# Side-chain substitutions in a minibinder against an EthD domain-containing protein

The target is an EthD domain-containing protein from Pleosporales.

Target sequence: MSRVACAWADLGEDAAGANQWYEGTHVPAALAKINSTARTAEQVEDNTFAEVAAIEGSLMTIYDLPKHQSAQELDAQLRPALDKLPKEAIIETRVYNEYANWYGEEWRGDSRDIQMWMIVLWQPDAEIHDEFLAWFKDEFAPGMLKNPELLRTRIFKLEHVSRIQDQKHKQVDKASRYQYMTFWEFNTEELPWEILVYLGSSEGWRYYVEGGRLSWQMGQFLEYQDLDDDTSQHSGIDPLDGRLDGELEKTP

Starting binder: GKRPLTIKELIEMLAEKYEELAKKVTASLDSAIAAISELRKYYRRQKAYIESQGNSKKDAKKYTRILRLFFQKFAAGLVAVYDKAVAEAEANN

Backbone model:
């Protein structure tokens, strides 16, 4: 069973230099300390699940973690130097333990095939954690795996939370955060809308989610690319934005 | 041969495909899934077209990002058509 840390970071709007230092200097130094690997991704700002809260932070780093160290020790080893961060930087780091995983038929053992992560954070009501996990394992994960583009699914339980904000580091009470996380790892960049509609119409989804027995939050993350590109994936840089409003009013 | 299609033309073609598919969506879950699946296949052909055109890496990324945003907006639009059809069918029962 693997163990991961997710660091969700917002390094500010004039963040190109901060992103380069974070990815080019901080992450490699952290990996050297823990002797492991990481993947970095950016959150898609235009979340078409508008009714569901996005995950805080535009930049995600997923660290593979050794099993033998405490979460507190690992958090300290992954922590960026406060004096190297912009004053407005917000970074939340969560350590998770894997409960279960599933592989799709197109999985070839190469994590580089993953182009997109759909990350979902789940909070079941206190009395139904086992029921939620059973439903997830018996119905929801198998249903999603009918999508051939889904390479791997993993579900995790929260172990530790810390946060950098206002130039201070704090350990956060993990009870204040959603207890489960799932990775949905795809070889495509777009969400598999047809499968999501199928599962979202299921009796289990209606019972658990629409019935209010669990809360959820999600983000779509694409592999980060340090390209020589003045256009970012952040809102406000899209050159078609004004034209889109006027030209797309044809939709019924 | 032919001049390359612009991103504006590709988005207009995707919008026309969306409008065609929206007419096929009924209160049937299968009709919605089929329409969304066909829209996604169409989007993938457009993405492959962009990637085949010899654009710079920067421009190809920009164009495919824009196309993906529109695909996801139109897919959500097909879901809205389905939800409306279901609500109308339930009101008539």
């Amino acid at each position: 069973m693997s163990r991961v840390a997710c660091a969700w970071a917002d390094l500010g709007e004039d963040a190109a230099g901060a992103n380069q230092w974070y990815e080019g200097t901080h992450v490699p130094a952290a990996l050297a300390k823990i002797n492991s690997t990481a993947r970095t991704a950016e959150q898609v700002e235009d979340n078409t699940f508008a009714e569901v809260a996005a995950i805080e932070g535009s930049l995600m780093t997923i660290y593979d973690l050794p099993k033998h160290q405490s979460a507190q020790e690992l958090d300290a080893q992954l922590r960026p130097a406060l004096d190297k961060l912009p004053k407005e930087a917000i970074i939340e780091t969560r350590v998770y333990n894997e409960y279960a995983n599933w592989y799709g038929e197109e999985w070839r053992g190469d994590s580089r095939d993953i182009q997109m992560w759909m990350i979902v954070l789940w909070q079941p009501d206190a009395e139904i954690h086992d029921e939620f996990l059973a439903w997830f394992k018996d119905e929801f994960a198998p249903g999603m795996l009918k999508n051939p583009e889904l390479l791997r699914t993993r579900i995790f339980k929260l172990e530790h939370v810390s946060r950098i904000q206002d130039q201070k580091h704090k350990q956060v009470d993990k009870a204040s955060r959603y207890q489960y996380m799932t990775f949905w790892e795809f070889n495509t960049e777009e969400l598999p809308w047809e499968i999501l509609v199928y599962l979202g119409s299921s009796e289990g989804w209606r019972y658990y989610v629409e019935g209010g027995r669990l809360s959820w939050q999600m983000g779509q993350f694409l592999e980060y690319q340090d390209l020589d590109d003045d256009t970012s994936q952040h809102s406000g840089i899209d050159p078609l934005d004004g034209r889109l409003d006027g030209e797309l009013e044809k939709t019924p | 041969g032919k001049r390359p299609l612009t991103i504006k033309e590709l988005i207009e073609m995707l919008a026309e495909k969306y409008e065609e598919l929206a007419k096929k969506v009924t209160a049937s879950l299968d009709s919605a899934i089929a329409a969304i699946s066909e829209l996604r296949k169409y989007y993938r052909r457009q993405k492959a077209y962009i990637e085949s055109q010899g654009n710079s890496k920067k421009d190809a990324k920009k164009y495919t990002r824009i196309l993906r945003l529109f695909f996801q907006k139109f897919a959500a639009g097909l879901v809205a058509v389905y939800d409306k059809a279901v609500a109308e069918a339930e009101a008539n029962n």

All structures and outcomes here are computed predictions, not laboratory measurements.

## 1. N55->L/K73->R

The starting binder is the first template, the design to beat. What does N55->L/K73->R do to it?

Prediction: The variant is more likely to bind and becomes the template.

In a binder loop, L55 grazes target L244, whereas asparagine had no lasting partner. On helix 3, position 73 trades a faint contact with target T48 for a salt bridge to D46. The binder shifts, and its R65 replaces R68 in pairing with target E189. Neither substitution can be credited alone.

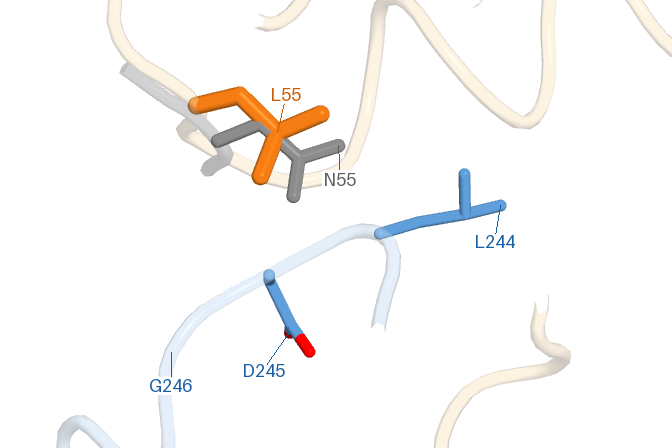
N55->L, with the earlier binder overlaid on the new pose: old side chain gray, new one orange, and target L244, D245 and G246 blue. Throughout, dashed lines are the polar contacts of just the one model drawn; only those that persist from model to model count as bonds in the text.

## 2. Y43->A/F71->R

What follows from replacing aromatic residues through Y43->A/F71->R?

Prediction: Binding becomes far less likely, so the template stays.

Binder Y43 (helix 2) and F71 (helix 3) both lay against target E190, with F71 also meeting W193. The model cannot place the variant reliably. Losing aromatic packing is a plausible cause, though either substitution could be responsible.

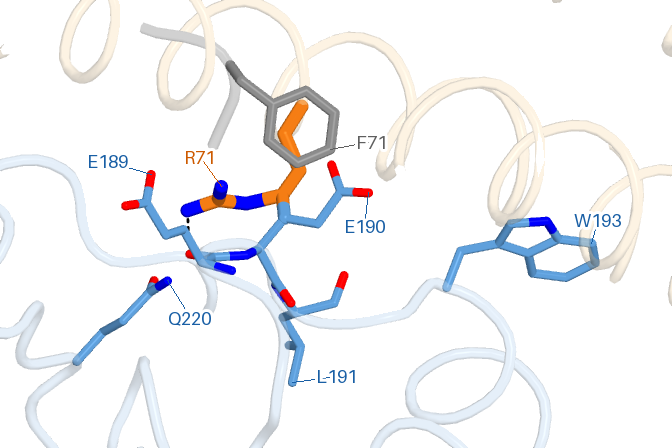
F71->R with target E189, E190, L191, W193 and Q220.

## 3. R73->Y/Y82->W

How does R73->Y/Y82->W, on helix 3, fare?

Prediction: The model rates this variant far less likely to bind, and it is dropped.

Tyrosine at 73 gives up the salt bridge to target D46. Binder W82 rests on target V197, where Y82 only brushed S201. The binder moves, separating its R65 from target E189 and L222. Lost charge pairing or added bulk may contribute.

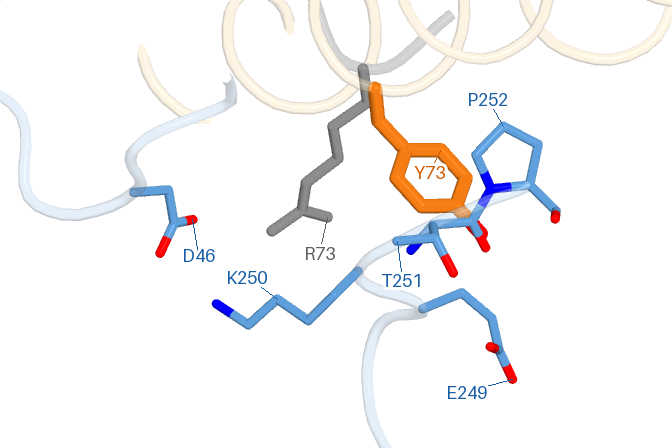
R73->Y with target D46 and E249 through P252.

## 4. R40->K/R68->S

What happens when arginines are exchanged in R40->K/R68->S?

Prediction: This variant is less likely to bind than the template, which stands.

On helix 2, K40 keeps arginine's salt bridges to target E149 and E194 but loses E190. On helix 3, R68 lay along target E189 and E190 and hydrogen-bonded to Q220; serine only skims E190. Reduced reach across this acidic patch may explain the pair's cost.

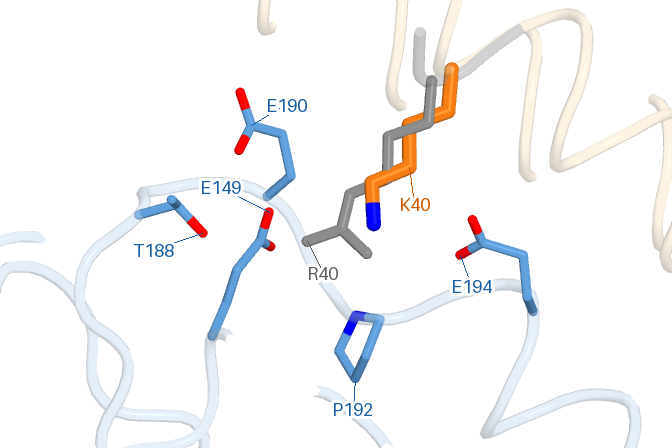
R40->K with target E149, E190 and E194.

## 5. I7->M/R40->H

How does the binder respond to I7->M/R40->H?

Prediction: It is far less likely to bind, and neither substitution is kept.

Binder I7, on helix 1, only grazed target P239 and L244, while R40 paired with target E149, E190 and E194. No dependable placement emerges for the variant. Histidine, shorter and mostly uncharged, seems the likelier cause, although it is not tested alone.

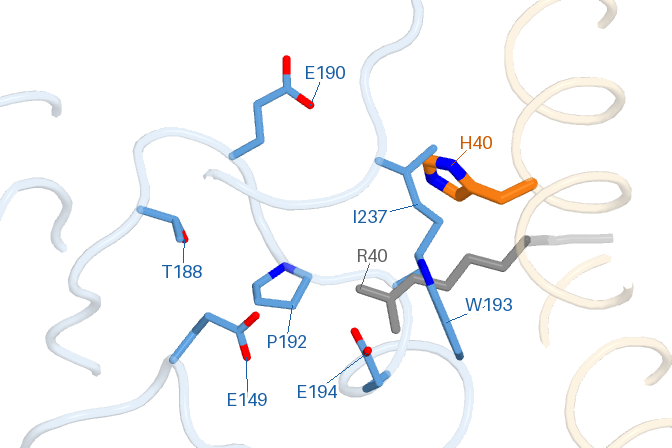
R40->H with target E149, E190, W193 and E194.

## 6. D59->T

Does removing a negative charge with D59->T matter?

Prediction: The likelihood of binding hardly moves, and the template remains.

On helix 3, D59 had a glancing contact with target H234, and threonine finds no regular partner. Binder K61 gains contact with target L227 as the pose adjusts. Position 59 appears peripheral.

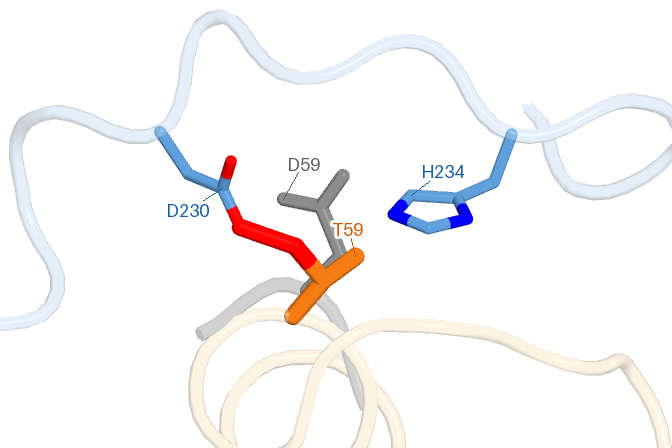
D59->T with target D230 and H234, the earlier binder overlaid on the new pose.

## 7. D83->R

What does the charge reversal D83->R bring?

Prediction: The model finds binding more likely, so R83 joins the template.

Neither side chain at this helix 3 position holds a target contact, so there is no direct explanation. In the shifted pose, binder L29 meets target V197, while binder R40 and R68 hydrogen-bond to the target backbone at L191 and E189, respectively. A more positive binder may suit this acidic surface at a distance.

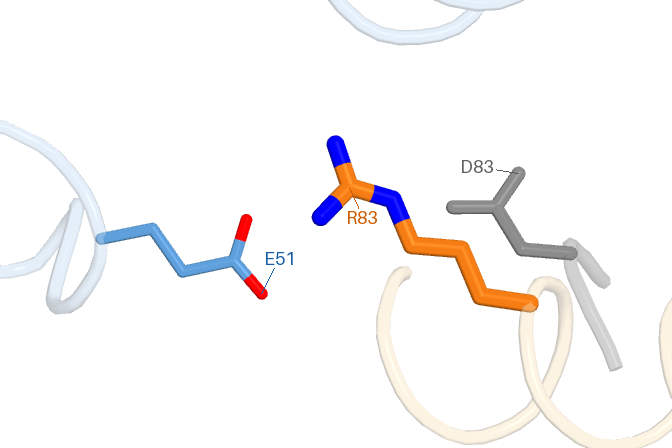
D83->R with target E51.

## 8. L55->H/Y82->H

How do the histidines of L55->H/Y82->H compare?

Prediction: The variant is about as likely to bind as the template, which is retained.

Loop position 55 has no persistent partner before or after. At 82, tyrosine's packing against target V197 dwindles to a light touch with the smaller ring, suggesting that this contact is dispensable.

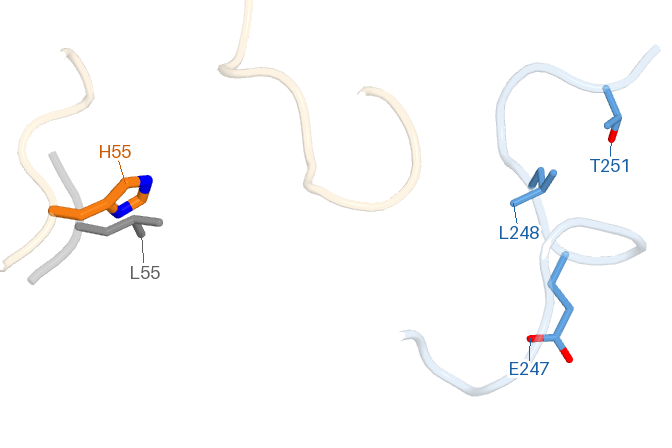
L55->H with target E247, L248 and T251.

## 9. R65->V

What is the effect of R65->V on helix 3?

Prediction: Valine makes binding less likely, so arginine stays.

Binder R65 formed a salt bridge with target E189, leaned on L222 and hydrogen-bonded to the E223 backbone. Valine keeps none of this, and the binder repositions. Its short, beta-branched side chain may both lack reach and suit the helix poorly.

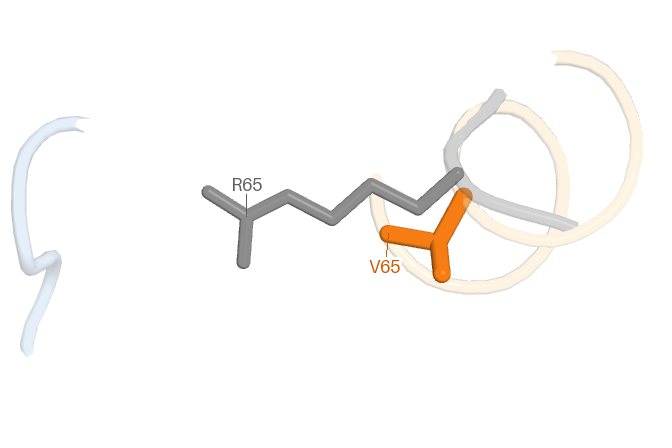
R65->V, with the earlier binder overlaid on the new pose and no target residue near enough to draw.

## 10. K47->R

Does K47->R, on helix 2, make a difference?

Prediction: Binding is about equally likely, and the template keeps lysine.

Arginine turns a fleeting contact with target E190 into a salt bridge. Other binder residues already engage that glutamate, which may leave little to gain.

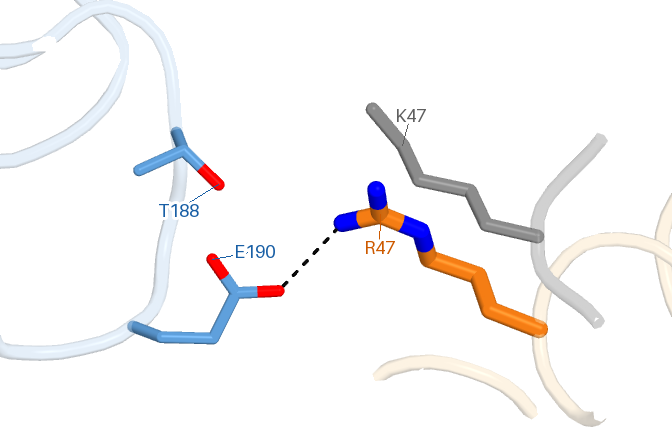
K47->R with target T188 and E190.

## 11. L55->F/R73->M

What comes of the hydrophobic substitutions L55->F/R73->M?

Prediction: The model sees no clear change in the likelihood of binding, and the template holds.

Like leucine, F55 stays largely clear of the target. Uncharged M73 loses the packing and salt bridge with target D46, so that pairing appears optional in this setting.

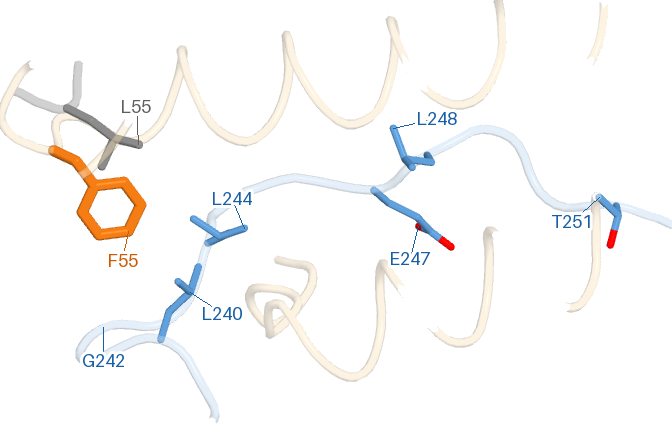
L55->F with target L240, L244 and L248.

## 12. I7->A/R65->K

Where does I7->A/R65->K leave the binder?

Prediction: It is roughly as likely to bind as before, so the template is unchanged.

Binder A7 brushes target L240, whereas I7 had no stable contact. K65 loses arginine's hold on target E189, L222 and E223. Binder R68 now forms a salt bridge with target E189, which may compensate, and lysine remains long and helix-friendly.

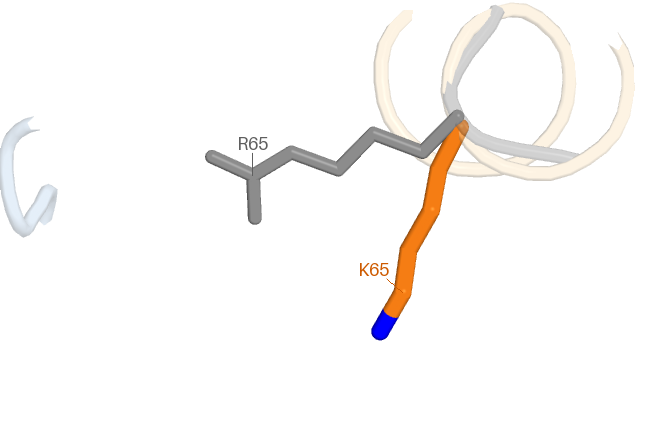
R65->K, with the earlier binder superimposed on the new pose and no target residue within drawing range.

## 13. L55->Y/Q72->D

How does the model judge L55->Y/Q72->D?

Prediction: Binding is about as likely as with the template, which carries on.

Position 55 still lacks a consistent partner. On helix 3, the shorter D72 loses target L191 but preserves glutamine's packing and hydrogen bond with W193. This may explain why an acidic side chain is tolerated here.

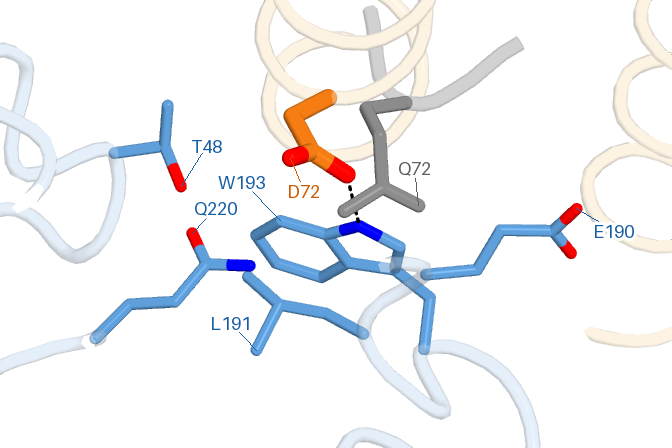
Q72->D with target E190, L191, W193 and Q220.

## 14. R65->L/R68->M

What if helix 3 loses positive charge through R65->L/R68->M?

Prediction: The chance of binding stays much the same, and the template is kept.

Of arginine's contacts, L65 retains only a slight one with target L222. M68 gives up hydrogen bonds to target Q220 and the E189 backbone but lies against E189 and E190. Helix-friendly nonpolar residues can apparently stand in for this pair.

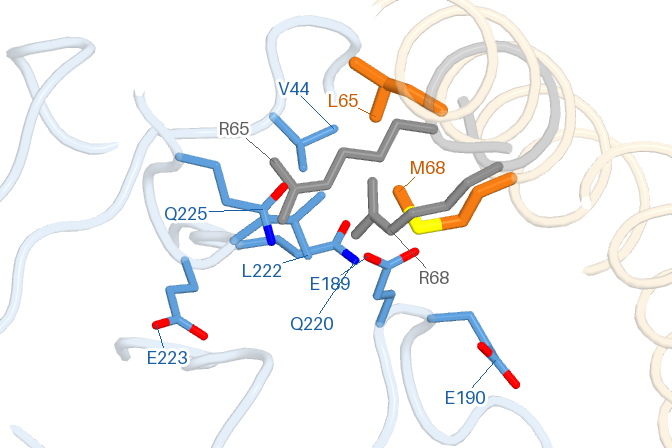
R65->L/R68->M with target E189, E190, Q220, L222 and E223.

## The best design

The template from variant 7 is the overall best. It carries N55->L/K73->R/D83->R and is, by the model, far more likely to bind than the start, with a confidently predicted interface.

Final binder: GKRPLTIKELIEMLAEKYEELAKKVTASLDSAIAAISELRKYYRRQKAYIESQGLSKKDAKKYTRILRLFFQRFAAGLVAVYRKAVAEAEANN

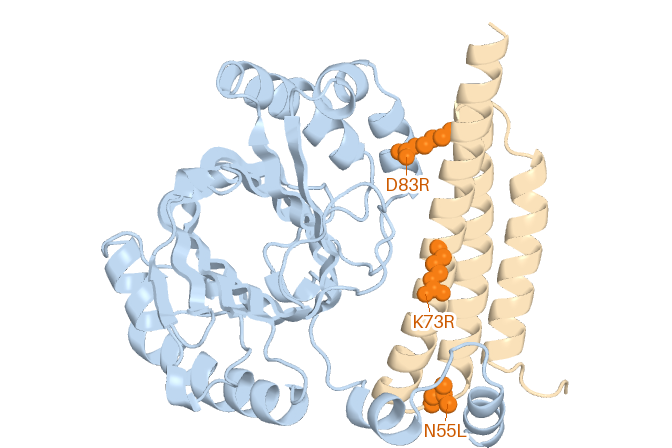
The whole final complex, target pale blue and binder pale orange, with side chains that differ from the start as orange spheres.

## What this target wants

The predictions favor hydrophobic packing around target W193, supplied by binder I36, F71, A75, A76 and V79, with binder L29 covering target V197 and Y198. Glutamine or aspartate at binder position 72 can hydrogen-bond to target W193.

They also favor long, positive side chains facing target E149, E190 and E194, as binder R40 and R44 provide. Arginine is preferred to aspartate at 83 even without direct contact. Position 65 seems to want a helix-friendly side chain longer than valine, though not necessarily a charged one. Binder positions 47, 55 and 59 tolerate the alternatives tried.

The predictions argue against valine at 65 and, on the evidence of paired substitutions only, against shortening R40, removing the rings of Y43 and F71, or combining tyrosine at 73 with tryptophan at 82.